# A nanobody against a *Xenorhabdus* plasmid stabilization protein

The surface covered by the starting nanobody was mostly helical, with an adjoining strand, and combined a hydrophobic patch with several charged side chains. It belongs to a plasmid stabilization protein from *Xenorhabdus*, of which the sequence below may be one domain. Every structure and outcome described here was computed, and none rests on a binding measurement.

Target: MPDILIKYTETFRHSLREITSFLRAKELEPLPIIHKALDEFEHKVKFSPTCCQISPELAKLGVTSYRECNTHNGYRMIYSIDSYESSDVVIAHVILHQRQDIQALLFDRVITY

Starting nanobody: QVQLQESGGGLVQAGGSLRLSCAAAGRIPSSGTMGWFRQAPGKEREFVGTMFWLIGDTYYADSVKGRFIISRDNAKNTVYLQMNSLKPEDTAVYYCAANPLYPGEVLSSTYWGQGTQVTVSS

Structure prediction before any mutation:
């Protein structure tokens, strides 16, 4: 049984709602798309929390504590790992489409969240 | 993992309303759903509606859209089905379901409640 717990922040929930609103505006059903992305993310990080790369955009800013899962259907999930005794907790902070500017998104969340 | 308990079924006249409750004991994964299926006599179990637990978005079968409303109480880990403008064809056993993967799909990993009877008289 994996020892990996996954938690989703309010920032993640907000970013997810923005994506679902965008998909509905394009007349796409959000839930199958989002579930596919979340399912891939959860399987990857439960298999190995460190299997996804350190976020390249945040690394350019000197921040190496965040990793980025890129799903096959084009979503990027920014997460961190909180090591706790005999288990890890994966904390998912943001989901965004592959072409979204992560710096602008994180700055907006910090100021308005 | 998840134990589900429905309540609120009963007899109601056509045009009336009824509210079902489903309390969950145990953990529903954030990427999962809670929702409702129903089974009328002699028919297969059919999807009614579901809520994506992480953000609370809801999805409904066309036959109930606009008449049924799913809501939740996160503190009580409970989902509700408000059924309005009821019709005789809504008569069925209503099952609460929790699905850790995809909304509206019945998988081997789907958790079910015991069911509650809803009867709509003409």
């Amino acid at each position: 049984m994996p020892d990996i717990l996954i938690k989703y922040t309010e920032t993640f929930r907000h970013s997810l709602r923005e994506i679902t609103s965008f998909l509905r505006a394009k007349e796409l059903e959000p839930l199958p798309i989002i579930h596919k992305a979340l399912d891939e993310f959860e399987h990857k990080v439960k298999f190995s929390p460190t299997c996804c790369q350190i976020s390249p955009e945040l690394a350019k800013l000197g921040v190496t504590s965040y990793r980025e899962c890129n799903t096959h259907n084009g979503y990027r999930m920014i997460y961190s790992i909180d090591s706790y005794e005999s288990s890890d907790v994966v904390i998912a902070h943001v989901i965004l489409h592959q072409r979204q500017d992560i710096q602008a998104l994180l700055f907006d969340r910090v100021i308005t969240y | 993992q998840v134990q589900l308990q429905e309540s609120g079924g009963g007899l109601v006249q056509a045009g009336g309303s009824l509210r079902l409750s489903c309390a969950a004991a145990g953990r529903i994964p954030s990427s999962g759903t809670m929702g409702w299926f129903r089974q009328a006599p002699g028919k297969e179990r059919e999807f009614v509606g579901t809520m994506f637990w992480l953000i609370g978005d809801t999805y409904y079968a066309d036959s109930v859209k606009g008449r049924f409303i799913i809501s939740r109480d996160n503190a009580k880990n409970t989902v509700y089905l408000q059924m309005n403008s009821l019709k005789p064809e809504d008569t069925a056993v209503y099952y609460c379901a929790a699905n850790p993967l995809y909304p509206g799909e019945v998988l081997s990993s789907t958790y079910w409640g015991q069911g509650t009877q809803v009867t709509v008289s003409s």

Numbering runs sequentially along each chain, without an antibody scheme. The nanobody's CDR2 lay against the target's helical F12, L16, L31, I34 and L38 and reached R13, R17 and R24. CDR1 met target Y8, H35, L38 and E42, while CDR3 touched L31 and H35. All changes were made in the binder, and each design was compared with the reference, the best design up to that point.

## 1. L54W, D57F, Y59N and P103E

This design ranked far worse and could not be placed reliably on the target. In the reference, CDR2's L54 nestled among target Y8, F12, R13 and L16, and D57 formed a salt bridge with R24. Binder Y59 and P103 both leaned on target L31. Crowding, loss of the acid and added polarity could each have contributed.

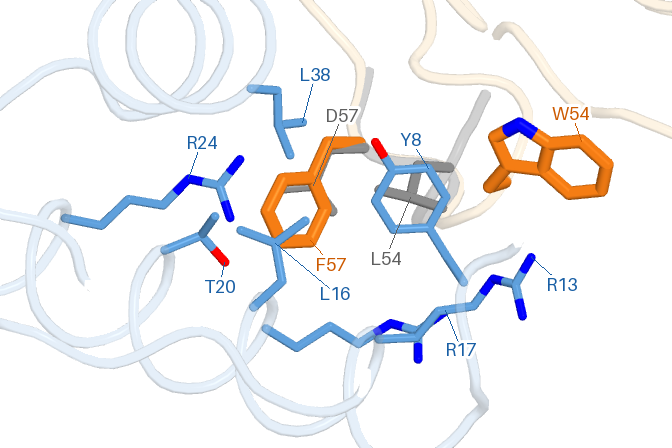
L54W and D57F laid onto the reference pose near target Y8, L16 and R24, with old side chains gray, new ones orange and target residues blue. The close-ups each come from a single predicted structure, whose polar contacts are dashed; the text goes by what most predictions agree on, which may be fewer bonds.

## 2. T33K and P103I

The pair ranked far worse, with no dependable pose. T33 in CDR1 had only grazed target H35, while P103 in CDR3 rested on target L31. Isoleucine is still hydrophobic, so lost proline rigidity or the long, charged lysine were likelier causes than lost nonpolar surface.

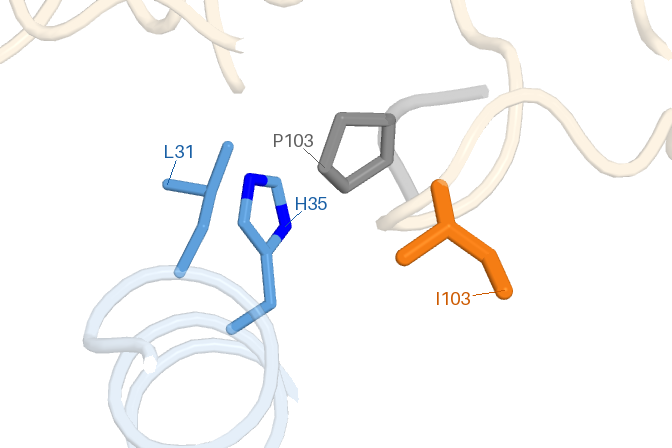
P103I laid onto the reference pose beside target L31 and H35.

## 3. S31Y, I55Q, D57Y and Y59M

These changes ranked far worse and left the complex uncertain. Binder S31 had hydrogen-bonded to target E42, where tyrosine would need much more room. Glutamine put a polar group where I55 had covered target R13, L16 and R17, and the side chains that had bonded to R24, D57 and Y59, were both replaced.

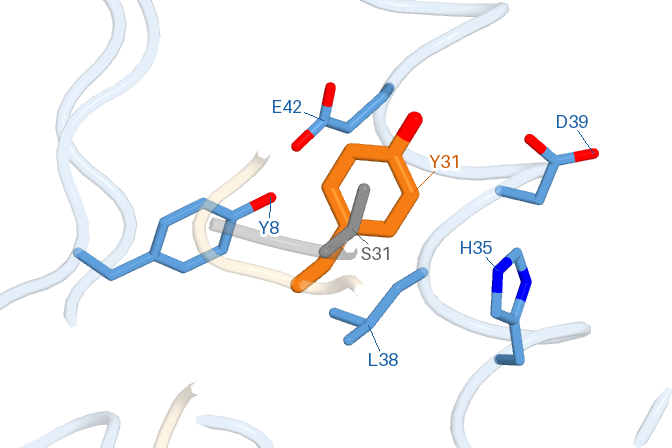
S31Y with target Y8, H35, L38 and E42.

## 4. S31D and Y102R

Together these ranked worse, and no trustworthy pose emerged. Aspartate replaced the serine that had bonded to target E42, plausibly setting like charges against each other. In CDR3, arginine removed the ring that had rested on target H35.

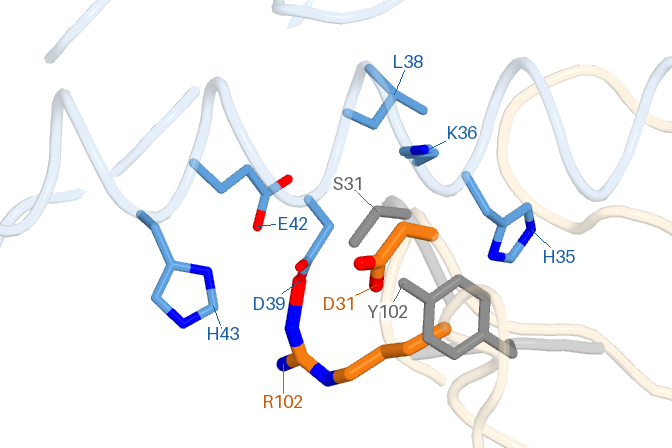
S31D and Y102R near target H35, D39 and E42.

## 5. S31H, L54M, L101T and Y102Q

The design ranked worse, without a settled placement. Methionine kept position 54 hydrophobic but more flexible, and histidine enlarged the serine beside target E42. Binder L101 and Y102, both near target H35, became smaller and more polar. No single change could be blamed.

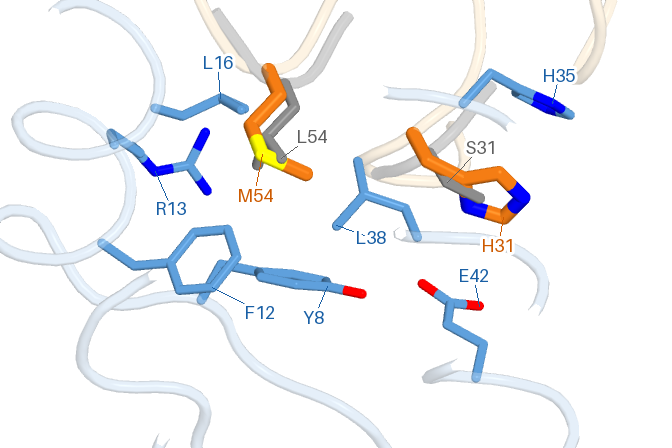
L54M and S31H with target F12, L16, H35 and E42.

## 6. L54S and I55T

A far worse ranking followed, with an unresolved pose. These adjacent CDR2 residues had both covered target L16 and hydrogen-bonded through their backbones to R13 and R17, respectively. Small polar replacements retain those backbone groups, so the result suggested that the hydrophobic side chains mattered.

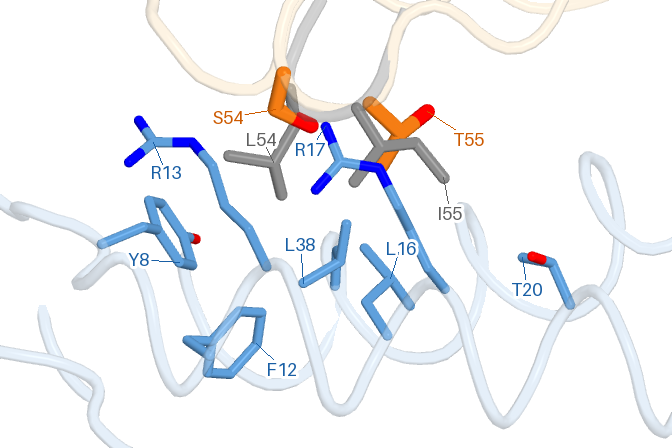
L54S and I55T laid onto the reference pose by target F12, R13, L16 and R17.

## 7. S31L and D57G

This combination ranked far worse and gave no reliable complex. Leucine lacks the hydroxyl that binder S31 had offered target E42, while glycine removes the acid paired with R24 and may loosen CDR2. The design could not separate these effects.

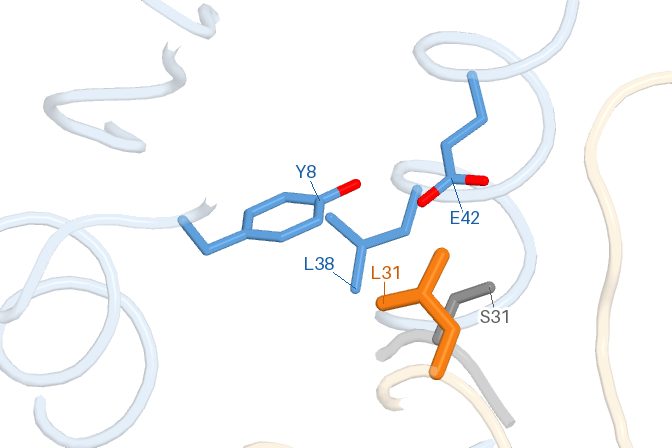
S31L beside target Y8, L38 and E42.

## 8. G32T and Y102D

The ranking was far worse, and the pose doubtful. Binder G32 had merely brushed target H35, but threonine restricts the backbone shapes available to glycine. Aspartate at 102 offered a small charged group where an aromatic ring had met the same histidine.

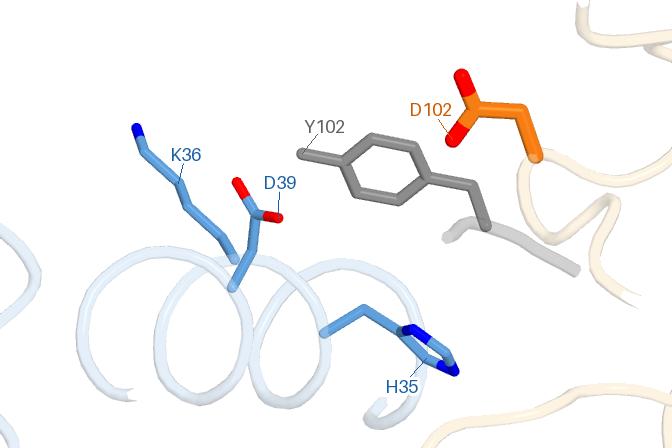
Y102D laid onto the reference pose near target H35, K36 and D39.

## 9. D57R, L101W, Y102K and P103K

This set ranked far worse, yielding no credible placement. D57R reversed the charge facing target R24, which would be expected to repel. In CDR3, tryptophan enlarged a marginal residue, and lysines replaced the rings that had met target H35 and L31.

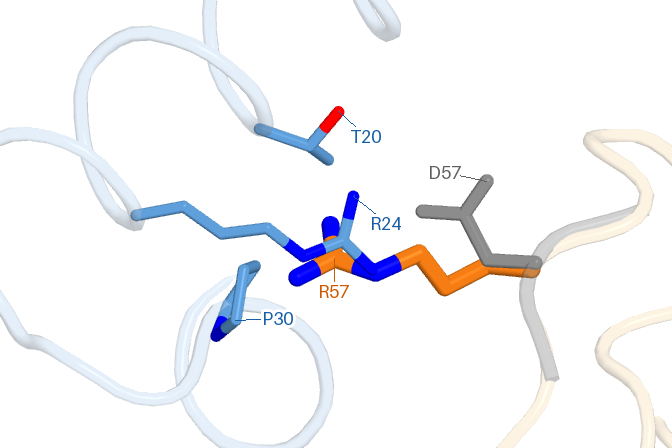
D57R laid onto the reference pose with target T20, R24 and P30.

## 10. G32Q, F52W, Y59G and P103L

The design ranked far worse and its pose remained uncertain. F52 in CDR2 had sat among target L16, L31, I34, H35 and L38, where tryptophan may have been too large. Binder Y59 and P103 also lost the rings that had covered target L31, and G32 gained a side chain near H35.

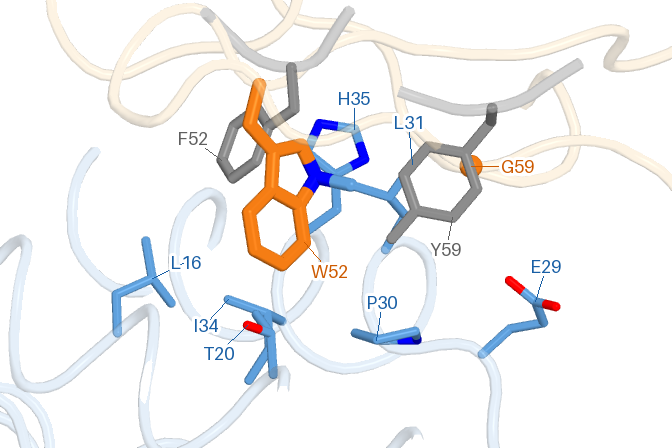
F52W and Y59G with target L16, L31, I34 and H35.

## 11. F52Y, D57N, L101K and P103L

These changes ranked far worse, with no convincing pose. Tyrosine added a hydroxyl in the largely hydrophobic surroundings of binder F52, and asparagine kept the shape of D57 without the charge that attracted target R24. The accompanying CDR3 changes prevented a firm reading of either.

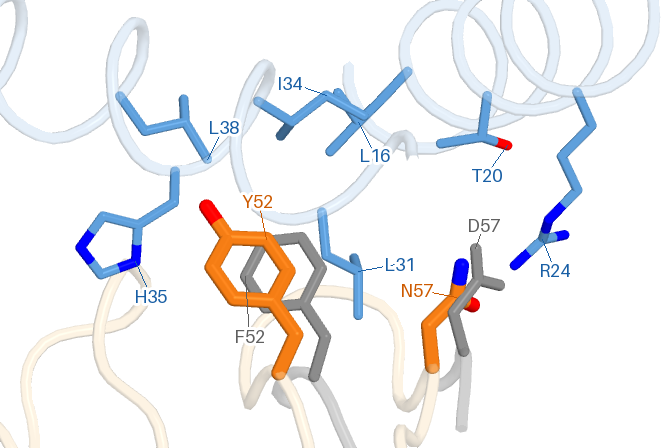
F52Y and D57N near target L16, R24, I34 and L38.

## 12. S30N and L101F

This design ranked about the same, and the reference was kept. Binder N30 touched target Y8 just as serine had. F101 made no consistent target contact, where leucine had only skimmed H35. Both positions appeared peripheral.

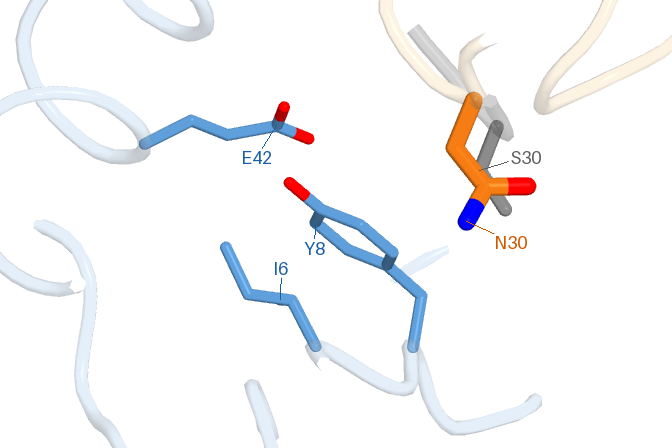
S30N beside target I6, Y8 and E42.

## 13. G32N, F52Q, L54E and Y59D

The four changes ranked far worse and left the placement unresolved. Polar or acidic groups replaced binder F52, L54 and Y59, which had covered the target's hydrophobic patch from F12 to L31. Burying such groups is costly and probably contributed, although replacing G32 may also have disturbed CDR1.

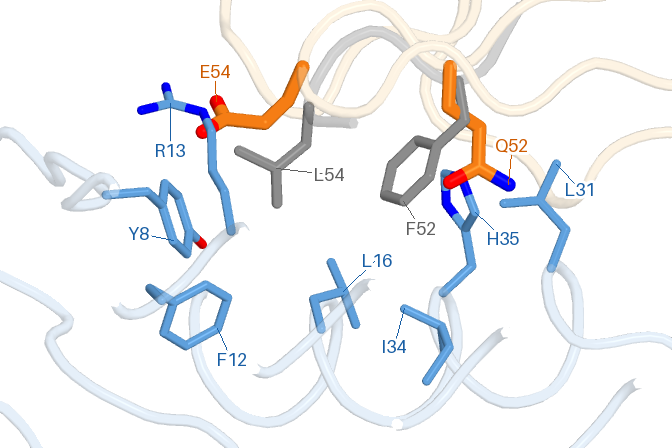
L54E and F52Q laid onto the reference pose among target F12, L16, L31 and I34.

## 14. S31L and G56D

This pair ranked better and became the reference. Binder L31 kept the backbone hydrogen bond to target H35 and the contact with L38, and now lay against E42 without hydrogen-bonding to it. D56 in CDR2, like the glycine before it, had no consistent target contact.

The interface also shifted elsewhere. Binder T58 gained a backbone hydrogen bond to target R24, Y59 reached E29 in a target loop, and framework K65 formed a salt bridge with E29. Binder L54 lost contact with F12, I55 its backbone bond to R17, and Y59 its hydrogen bond to R24. Neither change could be credited alone, but the result cast suspicion on D57G in design 7, which shared S31L.

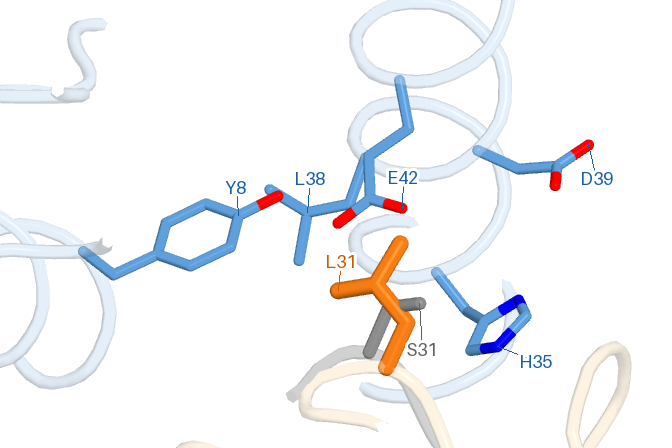
S31L with target Y8, H35, L38 and E42.

## 15. L31H and L54Y

Against the new reference, these ranked far worse and produced no reliable pose. Binder L31 had lain against target L38 and E42, and L54 against Y8. Both leucines became rigid, more polar rings, which may have fitted those spaces poorly.

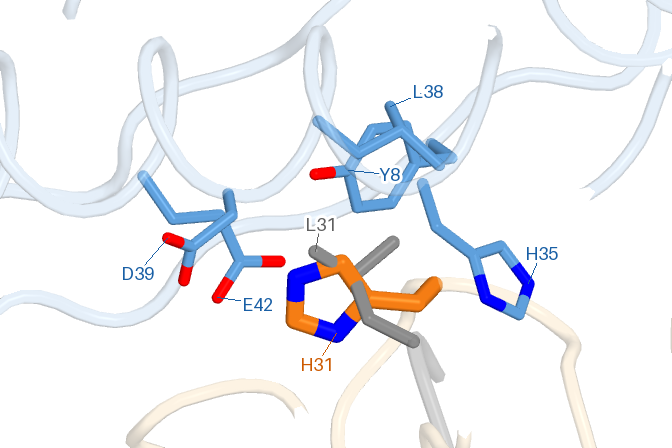
Binder L31H near target H35, L38 and E42.

## 16. L54T and D57V

The design ranked far worse, its placement uncertain. Threonine shortened the hydrophobic side chain beside target Y8, and valine could not form the salt bridge with R24. Both are branched near the backbone and might also have strained CDR2.

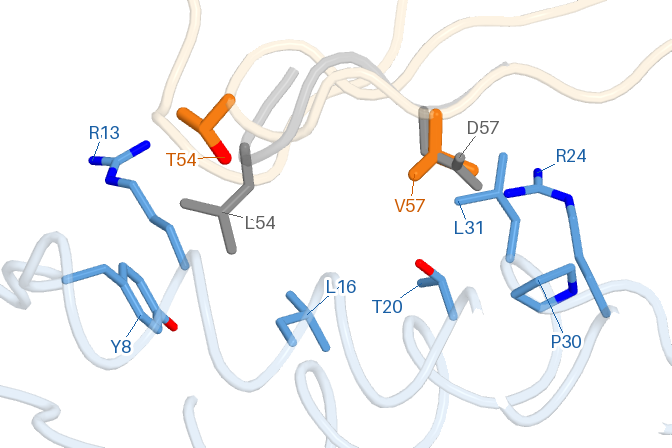
L54T and D57V laid onto the reference pose by target Y8, L16 and R24.

## 17. L31S, F52L, W53L and Y102F

These changes ranked better and were carried forward with G56D. The restored binder S31 hydrogen-bonded to target E42 again and touched Y8, but gave up its contacts with H35 and L38. L52 retained target L31 and L38 while losing I34 and H35. Position 53 had no consistent target contact before or after.

Binder Y102 had only grazed target H35 and D39, whereas F102 lay against L31, P32 and H35. Elsewhere, binder L54 regained target F12 and S30 left Y8. A smaller residue at 52 and a less polar ring at 102 may have let the loops settle more closely, though no change was isolated.

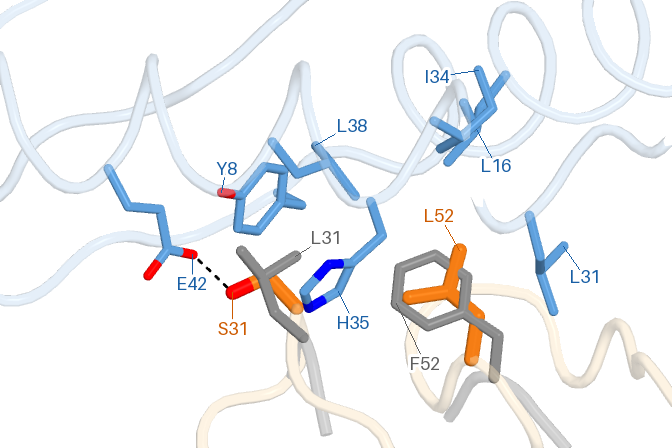
Binder F52L and L31S with target Y8, L31, L38 and E42.

## 18. L54F and I55Y

This pair ranked far worse, without a dependable pose, and the reference stood. Binder L54 had fitted among target Y8, F12, R13 and L16, with I55 against R13, L16 and R17. Aromatic rings supply ample nonpolar surface, so their size or shape was the likelier problem.

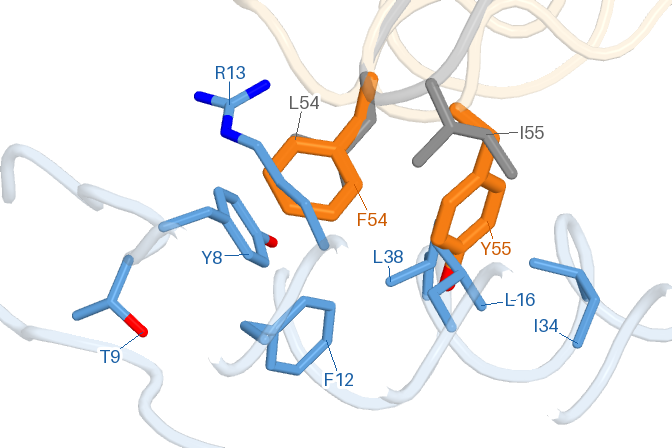
I55Y and L54F laid onto the reference pose near target Y8, F12, R13 and L16.

## What the predictions favored at this surface

Design 17 was the best overall. It differed from the start by F52L, W53L, G56D and Y102F and ranked far better, although its predicted interface was only moderately confident.

Final nanobody: QVQLQESGGGLVQAGGSLRLSCAAAGRIPSSGTMGWFRQAPGKEREFVGTMLLLIDDTYYADSVKGRFIISRDNAKNTVYLQMNSLKPEDTAVYYCAANPLFPGEVLSSTYWGQGTQVTVSS

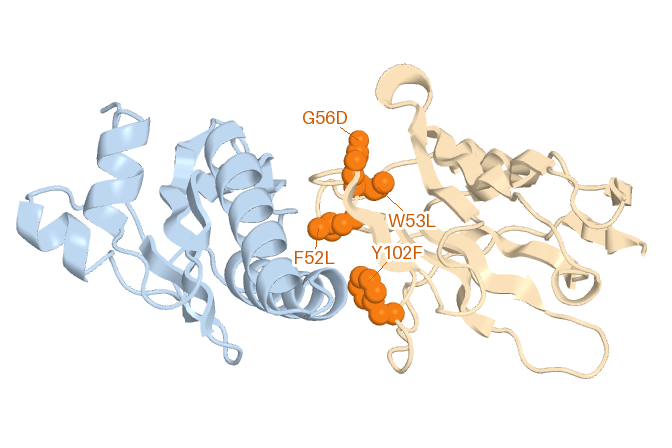
The final complex, with the target pale blue, the binder pale orange and side chains that differ from the start as orange spheres.

The predictions favored medium-sized aliphatic residues in CDR2: L54 and I55 over the helix bearing target L16, and L52 against target L31 and L38. Rings suited the region around target L31 and P32, supplied by binder Y59 and F102. Complementary charges completed the interface, with binder D57 facing R24 and K65 facing E29. At binder position 31, serine offered a hydrogen bond to E42, though leucine was also accommodated.

Every design that replaced L54, I55, D57, Y59 or P103 ranked worse, as did those with a polar or larger residue at 52, or a charged or amide side chain at 102. Because changes always came in groups, these preferences remained inferences. Within that limit, the predictions argued against burying polar groups on the hydrophobic patch, crowding it with larger rings, or removing the acid opposite target R24.